# Recognising an extended strand on a Gag protein

An exposed strand poses an awkward problem in recognition: its backbone offers hydrogen bonds, but a partner must displace water from them while accommodating the side chains on either face. On this Gag protein from Clupeocephala, such a strand mixed small, branched and charged residues and lay beside arginine-bearing helices.

Target sequence: MEQFRPPSPLLLTGNLSETWRRWEQRFQLYMTASGALEKDEKVKTAILLHTIGEEALEVYNTLTITPAGDAPTMAEILKAFRDYCSPQKNVVFERHQFWSHPMLTAITVDRYVTELRQKSKNCEFGANEDDMIRDKLVFSINDTRLKERLLRDNDLTLHKSILGGRACEELQLVKRVETVAVTSSKLTKPPATKEELVERYTYPGTDCYCRSGVKSKGEKATSSGECHSFDRKPQQS

Starting minibinder, 78 residues: GENIYALKIILLLTKRGTTAYVEQYINGNYFEAIELPMKYYDSDEEILQEVYRFFGVEDPEDREKVRQQYYLAKYKAQ

A model of the two together, with the target as the first chain:
Amino acid sequence: MEQFRPPSPLLLTGNLSETWRRWEQRFQLYMTASGALEKDEKVKTAILLHTIGEEALEVYNTLTITPAGDAPTMAEILKAFRDYCSPQKNVVFERHQFWSHPMLTAITVDRYVTELRQKSKNCEFGANEDDMIRDKLVFSINDTRLKERLLRDNDLTLHKSILGGRACEELQLVKRVETVAVTSSKLTKPPATKEELVERYTYPGTDCYCRSGVKSKGEKATSSGECHSFDRKPQQS
Amino acid sequence: GENIYALKIILLLTKRGTTAYVEQYINGNYFEAIELPMKYYDSDEEILQEVYRFFGVEDPEDREKVRQQYYLAKYKAQ
Repeated sequence: MEQFRPPSPLLLTGNLSETWRRWEQRFQLYMTASGALEKDEKVKTAILLHTIGEEALEVYNTLTITPAGDAPTMAEILKAFRDYCSPQKNVVFERHQFWSHPMLTAITVDRYVTELRQKSKNCEFGANEDDMIRDKLVFSINDTRLKERLLRDNDLTLHKSILGGRACEELQLVKRVETVAVTSSKLTKPPATKEELVERYTYPGTDCYCRSGVKSKGEKATSSGECHSFDRKPQQS
Repeated sequence: GENIYALKIILLLTKRGTTAYVEQYINGNYFEAIELPMKYYDSDEEILQEVYRFFGVEDPEDREKVRQQYYLAKYKAQ
């Protein structure tokens, strides 16, 4: 009686992203059909590294994997290969998007921090993520008195910075009114591509000059941030 | 492309002035926003034209929906 065959070794040729997608799918089916998913992580990783083949094993030996425990799990190894086979992310570009993200005058601190956290996902800040968000928030705060108070706190955390911002917002707000318009799927603006965002940051006067981007007296119109929050999921059309 | 689009129009009245803040949601998820401090515009219609341009609102029916909600917010803010 024939059993499920393991997938052929991963070949690192051609379109790596598509090659990986197909290989991983077959490997997952094999692990499920063979009952191997119920085995210890050491056994599962051994099956993975044996099955994936010699060429891919050489690549594995060059990968930097940061395991949550003492050794990488199968899921962690699979993620490392997925990242290797995917188009390489540009960390400098992603960090530029993070640090240049403006705090609009009407945005709440909570919304701004949420946007910063989304932009931080590809920045590889690691354990310092909250500190980077804190620092960007403090840098971006428009209220001079709040900023000075936060900068004098030797034990400042992201949480304290958020609380300070919320309190400041409550003291300045007179009234907030919200309404919602539901529109058809006929919106025509496509999401900005990475190349379009790079061009906008390189030549800010062409994209971001508008009446809403004008800041303080005596200064040239700046690229205000309303145009630069495009790192979220693209709109489908 | 069968996305559901919504524009949430927020008027913030502060001691320093009034700002229109417009958020786009796609399938219930926040996507992007524009800030329109009213002191930089000559009229409400100018603000609406910028909203249409920024979010790509071209359908006249959609424009009218946005316009109605904007003026409703203005009325409620009085």

All structures were computed, and each outcome reflects how a predictive model rated the interface, with nothing measured in the laboratory.

Initially, the binder's first strand paired with target residues Val174 to Thr183. Its other strands reached target Leu104 to Ile107 and Arg111, and its second helix lay along the paired target strand. Each candidate was made from, and compared with, the best binder so far, called the reference.

## The pairing strand and its sheet

L11Y with L12H scored above the starting design and became the reference. Binder Tyr11 kept the backbone hydrogen bond to target Val177, and binder His12 rested against target Ala106 and Arg176, as the leucine had. The pose shifted, and binder Lys8 gained a salt bridge to target Glu178, though it also approached the like-charged target Arg111. The gain may have come from this repositioning, and neither change could be credited alone.

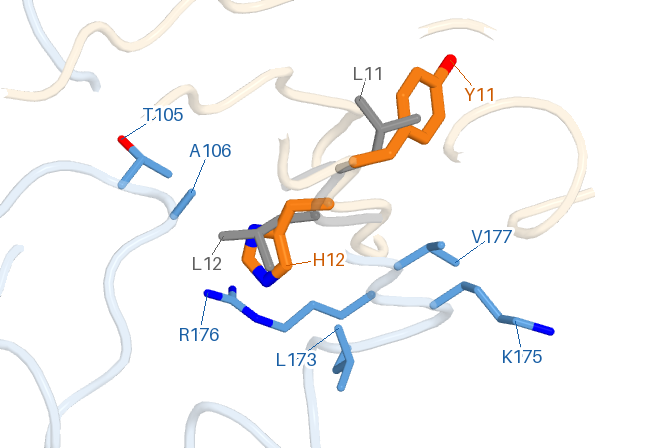
L11Y and L12H near target Ala106, Arg176 and Val177, with the old binder laid onto the new pose, old side chains gray, new ones orange and target residues blue. Throughout, dashed lines are the polar contacts of just the one model drawn; the discussion ignores those that don't recur across predictions.

E32D weakened the modelled interaction. Binder Glu32 had formed a salt bridge with target Lys189, whereas aspartate found no lasting partner. The charge was unchanged, so the shorter reach was the likely cause.

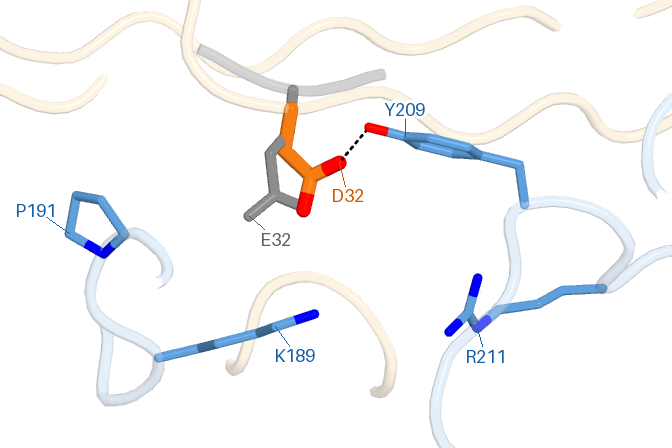
E32D beside target Lys189, Pro191, Tyr209 and Arg211.

The candidate carrying I9T scored below the reference and could not be placed reliably. Binder Ile9 had bonded to target Thr179 through its backbone. Threonine could do the same, which suggested that isoleucine's larger, nonpolar side chain helped support the strand.

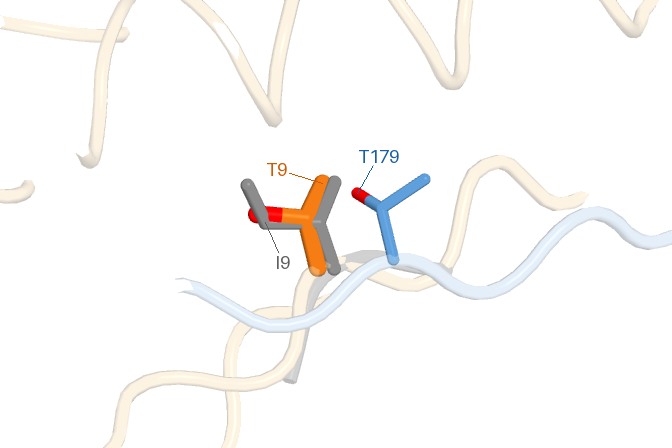
I9T beside target Thr179.

With E23P, the modelled interaction became far weaker. Binder Glu23 had made a salt bridge to target Arg111, and the variant had no dependable binding geometry. Proline removed both the charge and a backbone hydrogen-bond donor, probably disturbing the second strand.

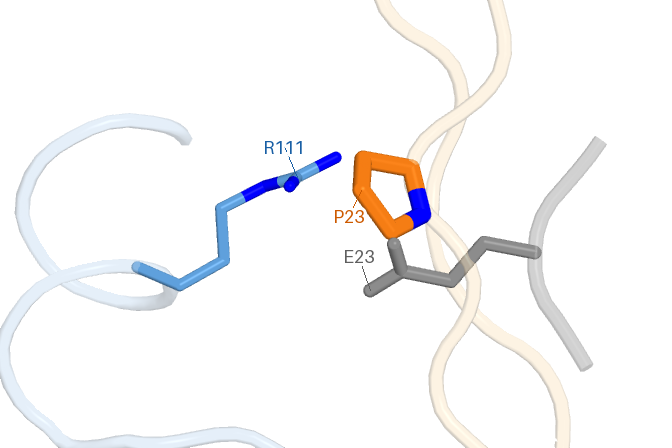
E23P laid onto the earlier pose, beside target Arg111.

## The target segment from Thr179 to Lys189

Together, I34E and G56E scored far below the reference. Binder Ile34 had touched target Gly213, and the backbone of binder Gly56 had bonded to target Thr188. The new complex was too uncertain to show which added carboxylate, if not both, was poorly accommodated.

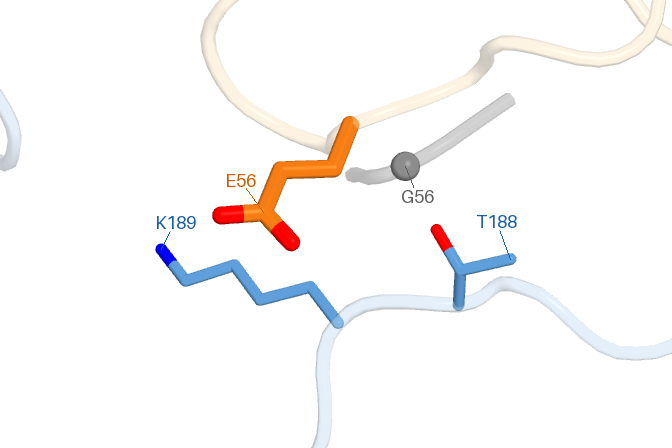
G56E laid onto the earlier pose, near target Thr188 and Lys189.

Combining L7S, N29Y and F55L greatly weakened the modelled interaction and left the pose unresolved. Binder Leu7 had paired with target Ala181, binder Asn29 had met target Arg22 and hydrogen-bonded to Arg26, and binder Phe55 had only grazed target Leu187 to Lys189. Lost nonpolar bulk or crowding near the arginines could have been responsible.

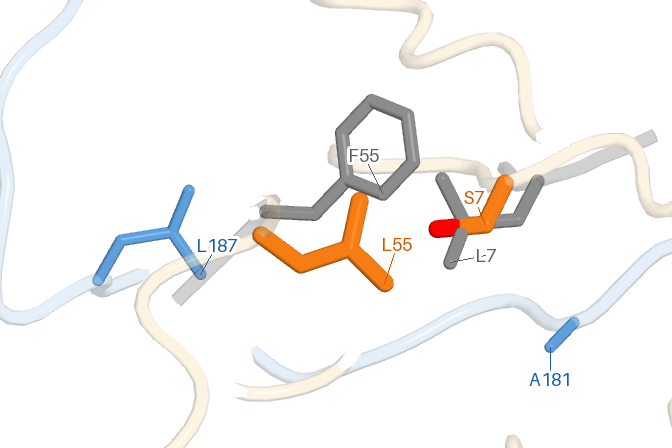
L7S and F55L with target Ala181 and Leu187.

G56H scored about level with the reference and was not kept. Histidine gave up glycine's backbone bonds to target Thr188 and leaned on target Lys189, while the binder's third strand gained pairing with target Thr222 and Ser224. Gains and losses may have cancelled, and glycine itself was evidently dispensable.

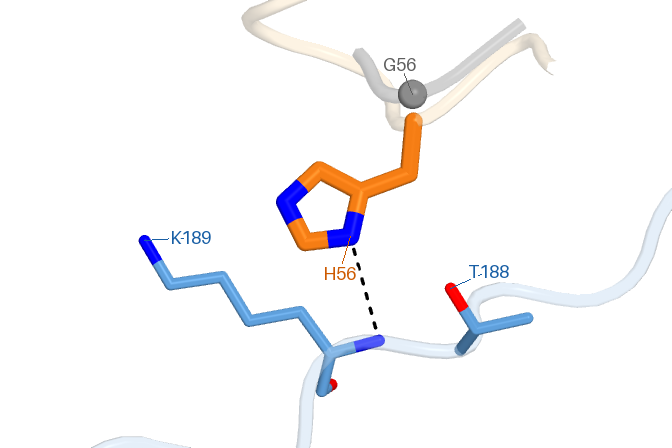
G56H beside target Thr188 and Lys189.

The pair L7F and Q69H fell far below the reference, with no trustworthy placement. Binder Leu7 had paired with target Ala181, and binder Gln69 had covered target Thr179 to Ala181. Rings introduced from both strand and helix may have crowded this short stretch.

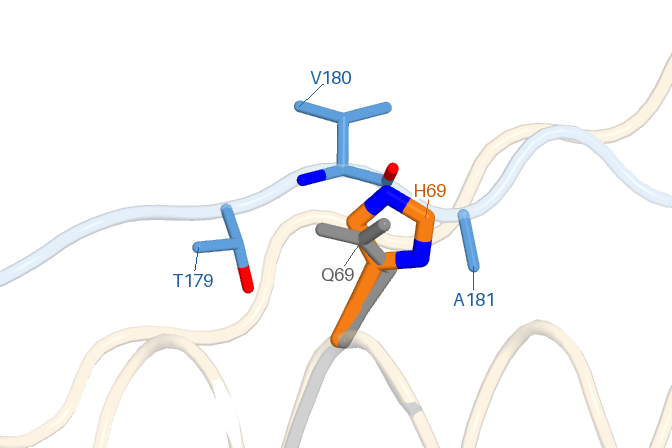
Q69H laid onto the earlier pose, with target Thr179, Val180 and Ala181.

## The target strand and its flanking residues

L13E strengthened the modelled interaction and was carried forward. Like the leucine, binder Glu13 paired with and lay against target Val174 and Lys175, and the backbone of binder Ala77 gained a bond to that lysine. A negative charge plausibly suited this basic neighbourhood, although the glutamate formed no salt bridge.

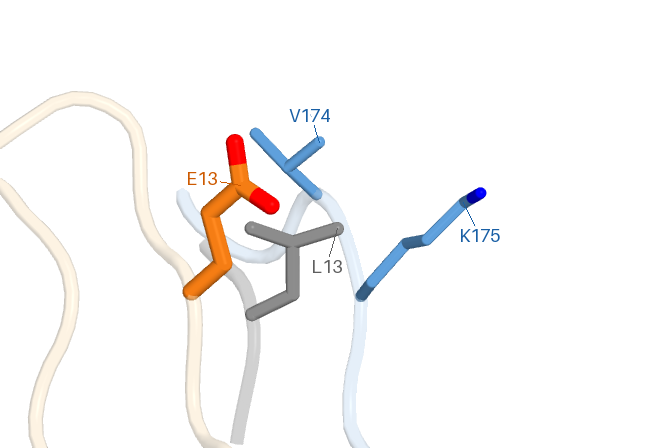
L13E beside target Val174 and Lys175.

After I10Y and K65N, the modelled interaction was much weaker and its geometry uncertain. Binder Ile10 had sat against target Arg176 and Glu178, while binder Lys65 had merely brushed target Ala181 to Ser184. Replacing a branched strand residue with a large ring seemed the likelier cause, but the changes were not separated.

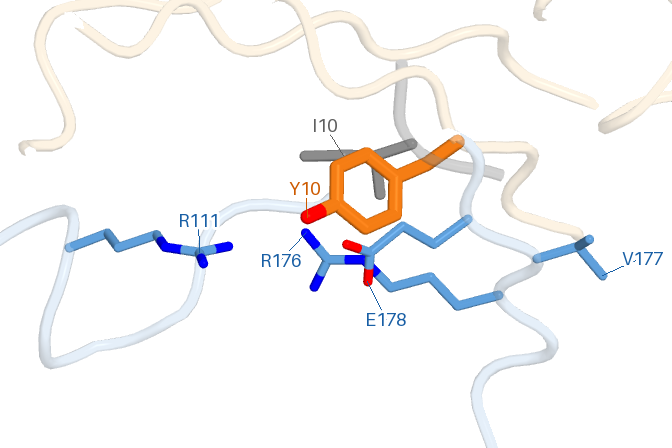
I10Y among target Arg111, Arg176, Val177 and Glu178.

F55P scored below the reference. Proline contacted target Lys189, which the phenylalanine had scarcely reached, but the pose moved and binder Asp62 lost hydrogen bonds to target Ser184 and Ser185. Proline may have distorted the first helix, with costs beyond its own position.

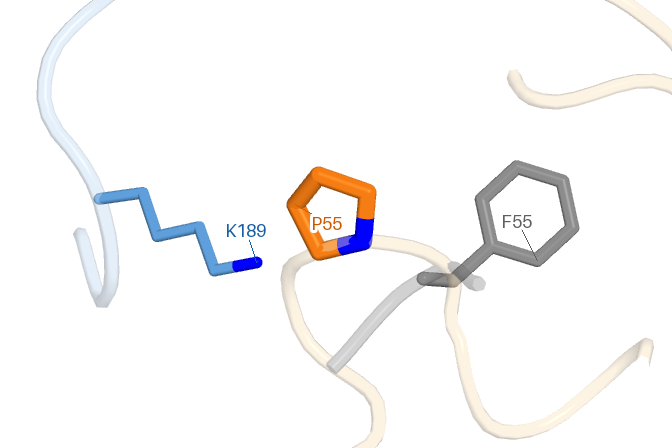
F55P beside target Lys189.

A candidate with T14R, K15A and R53Q scored far lower and gave no reliable complex. Binder Thr14 had touched target Gln172, and binder Lys15 had bonded to the backbone of target Leu171 and Gln172. Since binder Arg53 had no stable target contact, disruption at this end of the pairing strand was a reasonable but unproven explanation.

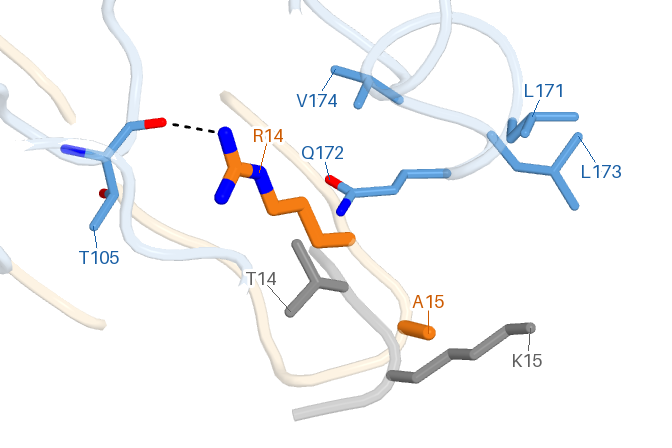
T14R and K15A near target Thr105 and Leu171 to Val174.

## The arginine patch and the binder's second helix

Y25H with E61Q scored above the reference and replaced it. Binder Tyr25 had hydrogen-bonded to target Arg111, which histidine hardly reached, and binder position 61 lost its marginal contact with target Ser184. These contacts did not explain the improvement.

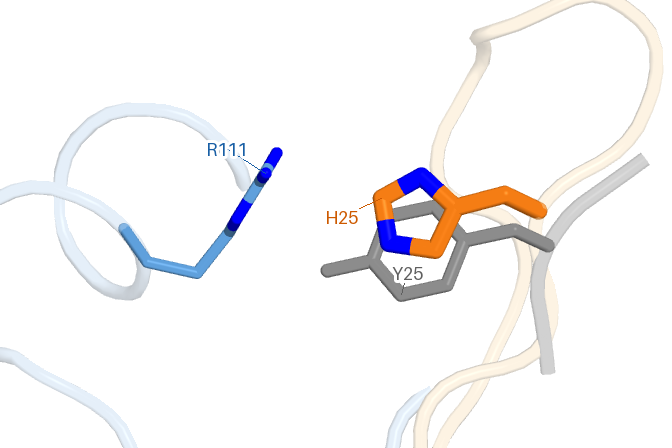
Y25H beside target Arg111.

With Y30D, D62Y and Q69N, the modelled interaction grew stronger, and all three changes were kept. Binder Tyr30 had rested on target Glu115; aspartate instead formed salt bridges with target Arg22, Arg111 and Arg211, which probably outweighed repulsion from that glutamate. Binder Tyr62 exchanged the aspartate's bonds to target Ser184 and Ser185 for a bond to the backbone of target Ala181 and packing against Ala181, Thr183 and Leu187. Binder Asn69 retained contact with target Thr179 and added a bond to the backbone of target Val180. Any of the three could have contributed.

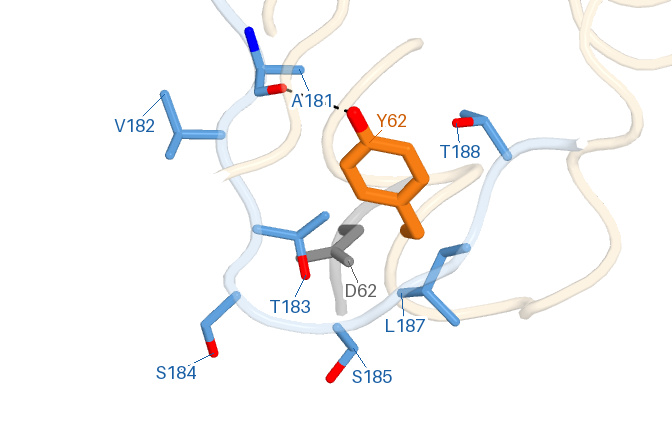
D62Y along target Ala181 to Ser185, Leu187 and Thr188.

## The binder's first helix and sheet

E50G made the modelled interaction far weaker and the pose indeterminate. Binder Glu50 had no persistent target partner, so contacts offered no explanation. Glycine's flexibility may have destabilised the first helix.

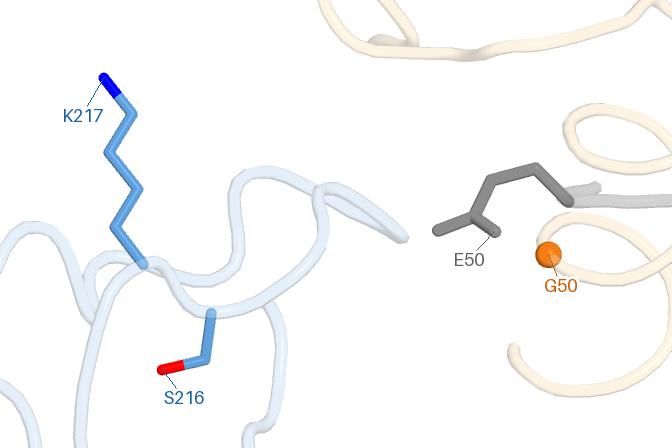
E50G with target Ser216 and Lys217.

Y11F and E13D together scored far below the reference, without a credible pose. Binder Tyr11 had paired with target Val177, and binder Glu13 with target Val174 and Lys175. Those bonds used the backbone, so the missing hydroxyl or aspartate's shorter reach and poorer strand propensity may have acted indirectly.

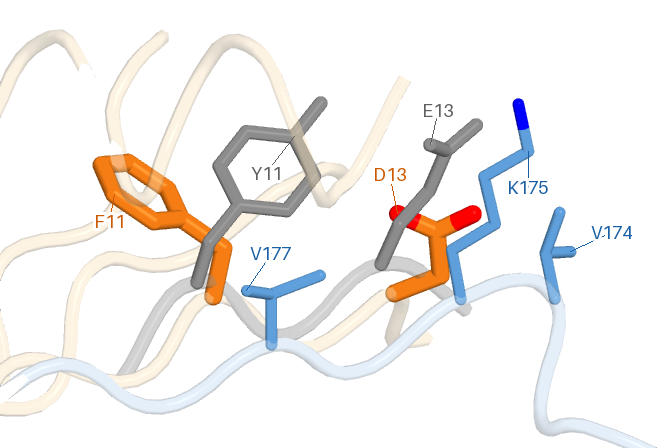
Y11F and E13D laid onto the earlier pose, with target Val174, Lys175 and Val177.

Under N3M, Y21L and E50Y, the modelled interaction weakened sharply and no placement was convincing. Binder Tyr21 had covered target Leu104, Ala106 and Ile107, whereas binder Asn3 and Glu50 had little or no contact. Losing the aromatic cover was one possible cause, and losing Glu50 again was another.

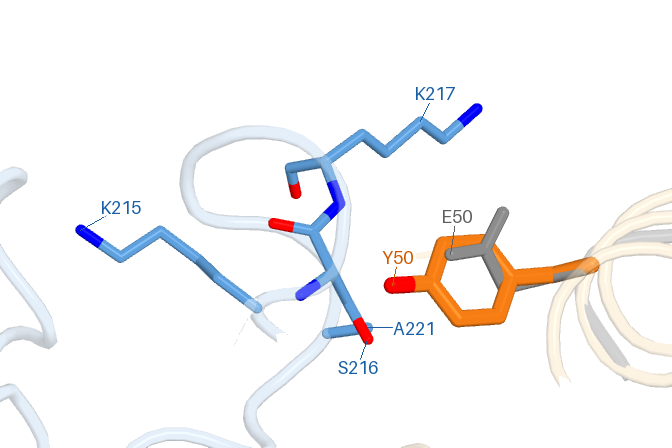
E50Y laid onto the earlier pose, near target Lys215, Ser216, Lys217 and Ala221.

## The assembled interface

The best design carried L11Y, L12H, L13E, Y25H, Y30D, E61Q, D62Y and Q69N. It scored far above the start, and its interface was predicted with confidence.

Final sequence: GENIYALKIIYHETKRGTTAYVEQHINGNDFEAIELPMKYYDSDEEILQEVYRFFGVEDPQYREKVRQNYYLAKYKAQ

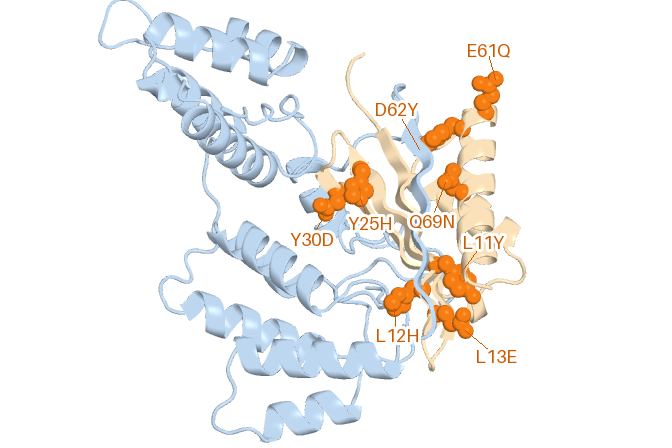
The whole final complex, with the target pale blue, the binder pale orange and side chains that differ from the start as orange spheres.

The predictions favoured a binder whose positions 5, 7, 9, 11, 13 and 15 paired with the target backbone from Thr183 back to Gln172. Side chains along this edge still mattered. The preferred set was Leu7, Ile9 and Ile10 for aliphatic bulk, Tyr11 with His12, Lys8 opposite target Glu178, and Glu13 beside target Lys175.

Elsewhere on the binder, they favoured aromatic Tyr21 over the target's Leu104 to Ile107 loop, carboxylates at 23 and 30 facing the target's arginines, and glutamate over aspartate at 32. Binder Tyr62 and Asn69 combined packing with hydrogen bonds to the target backbone. Several of these preferences rested on grouped changes or on contacts alone.

The predictions disfavoured proline at binder positions 23 and 55, threonine at 9 and glycine at 50, which suggested that preserving the binder's own strands and helices mattered alongside choosing the side chains that met the target.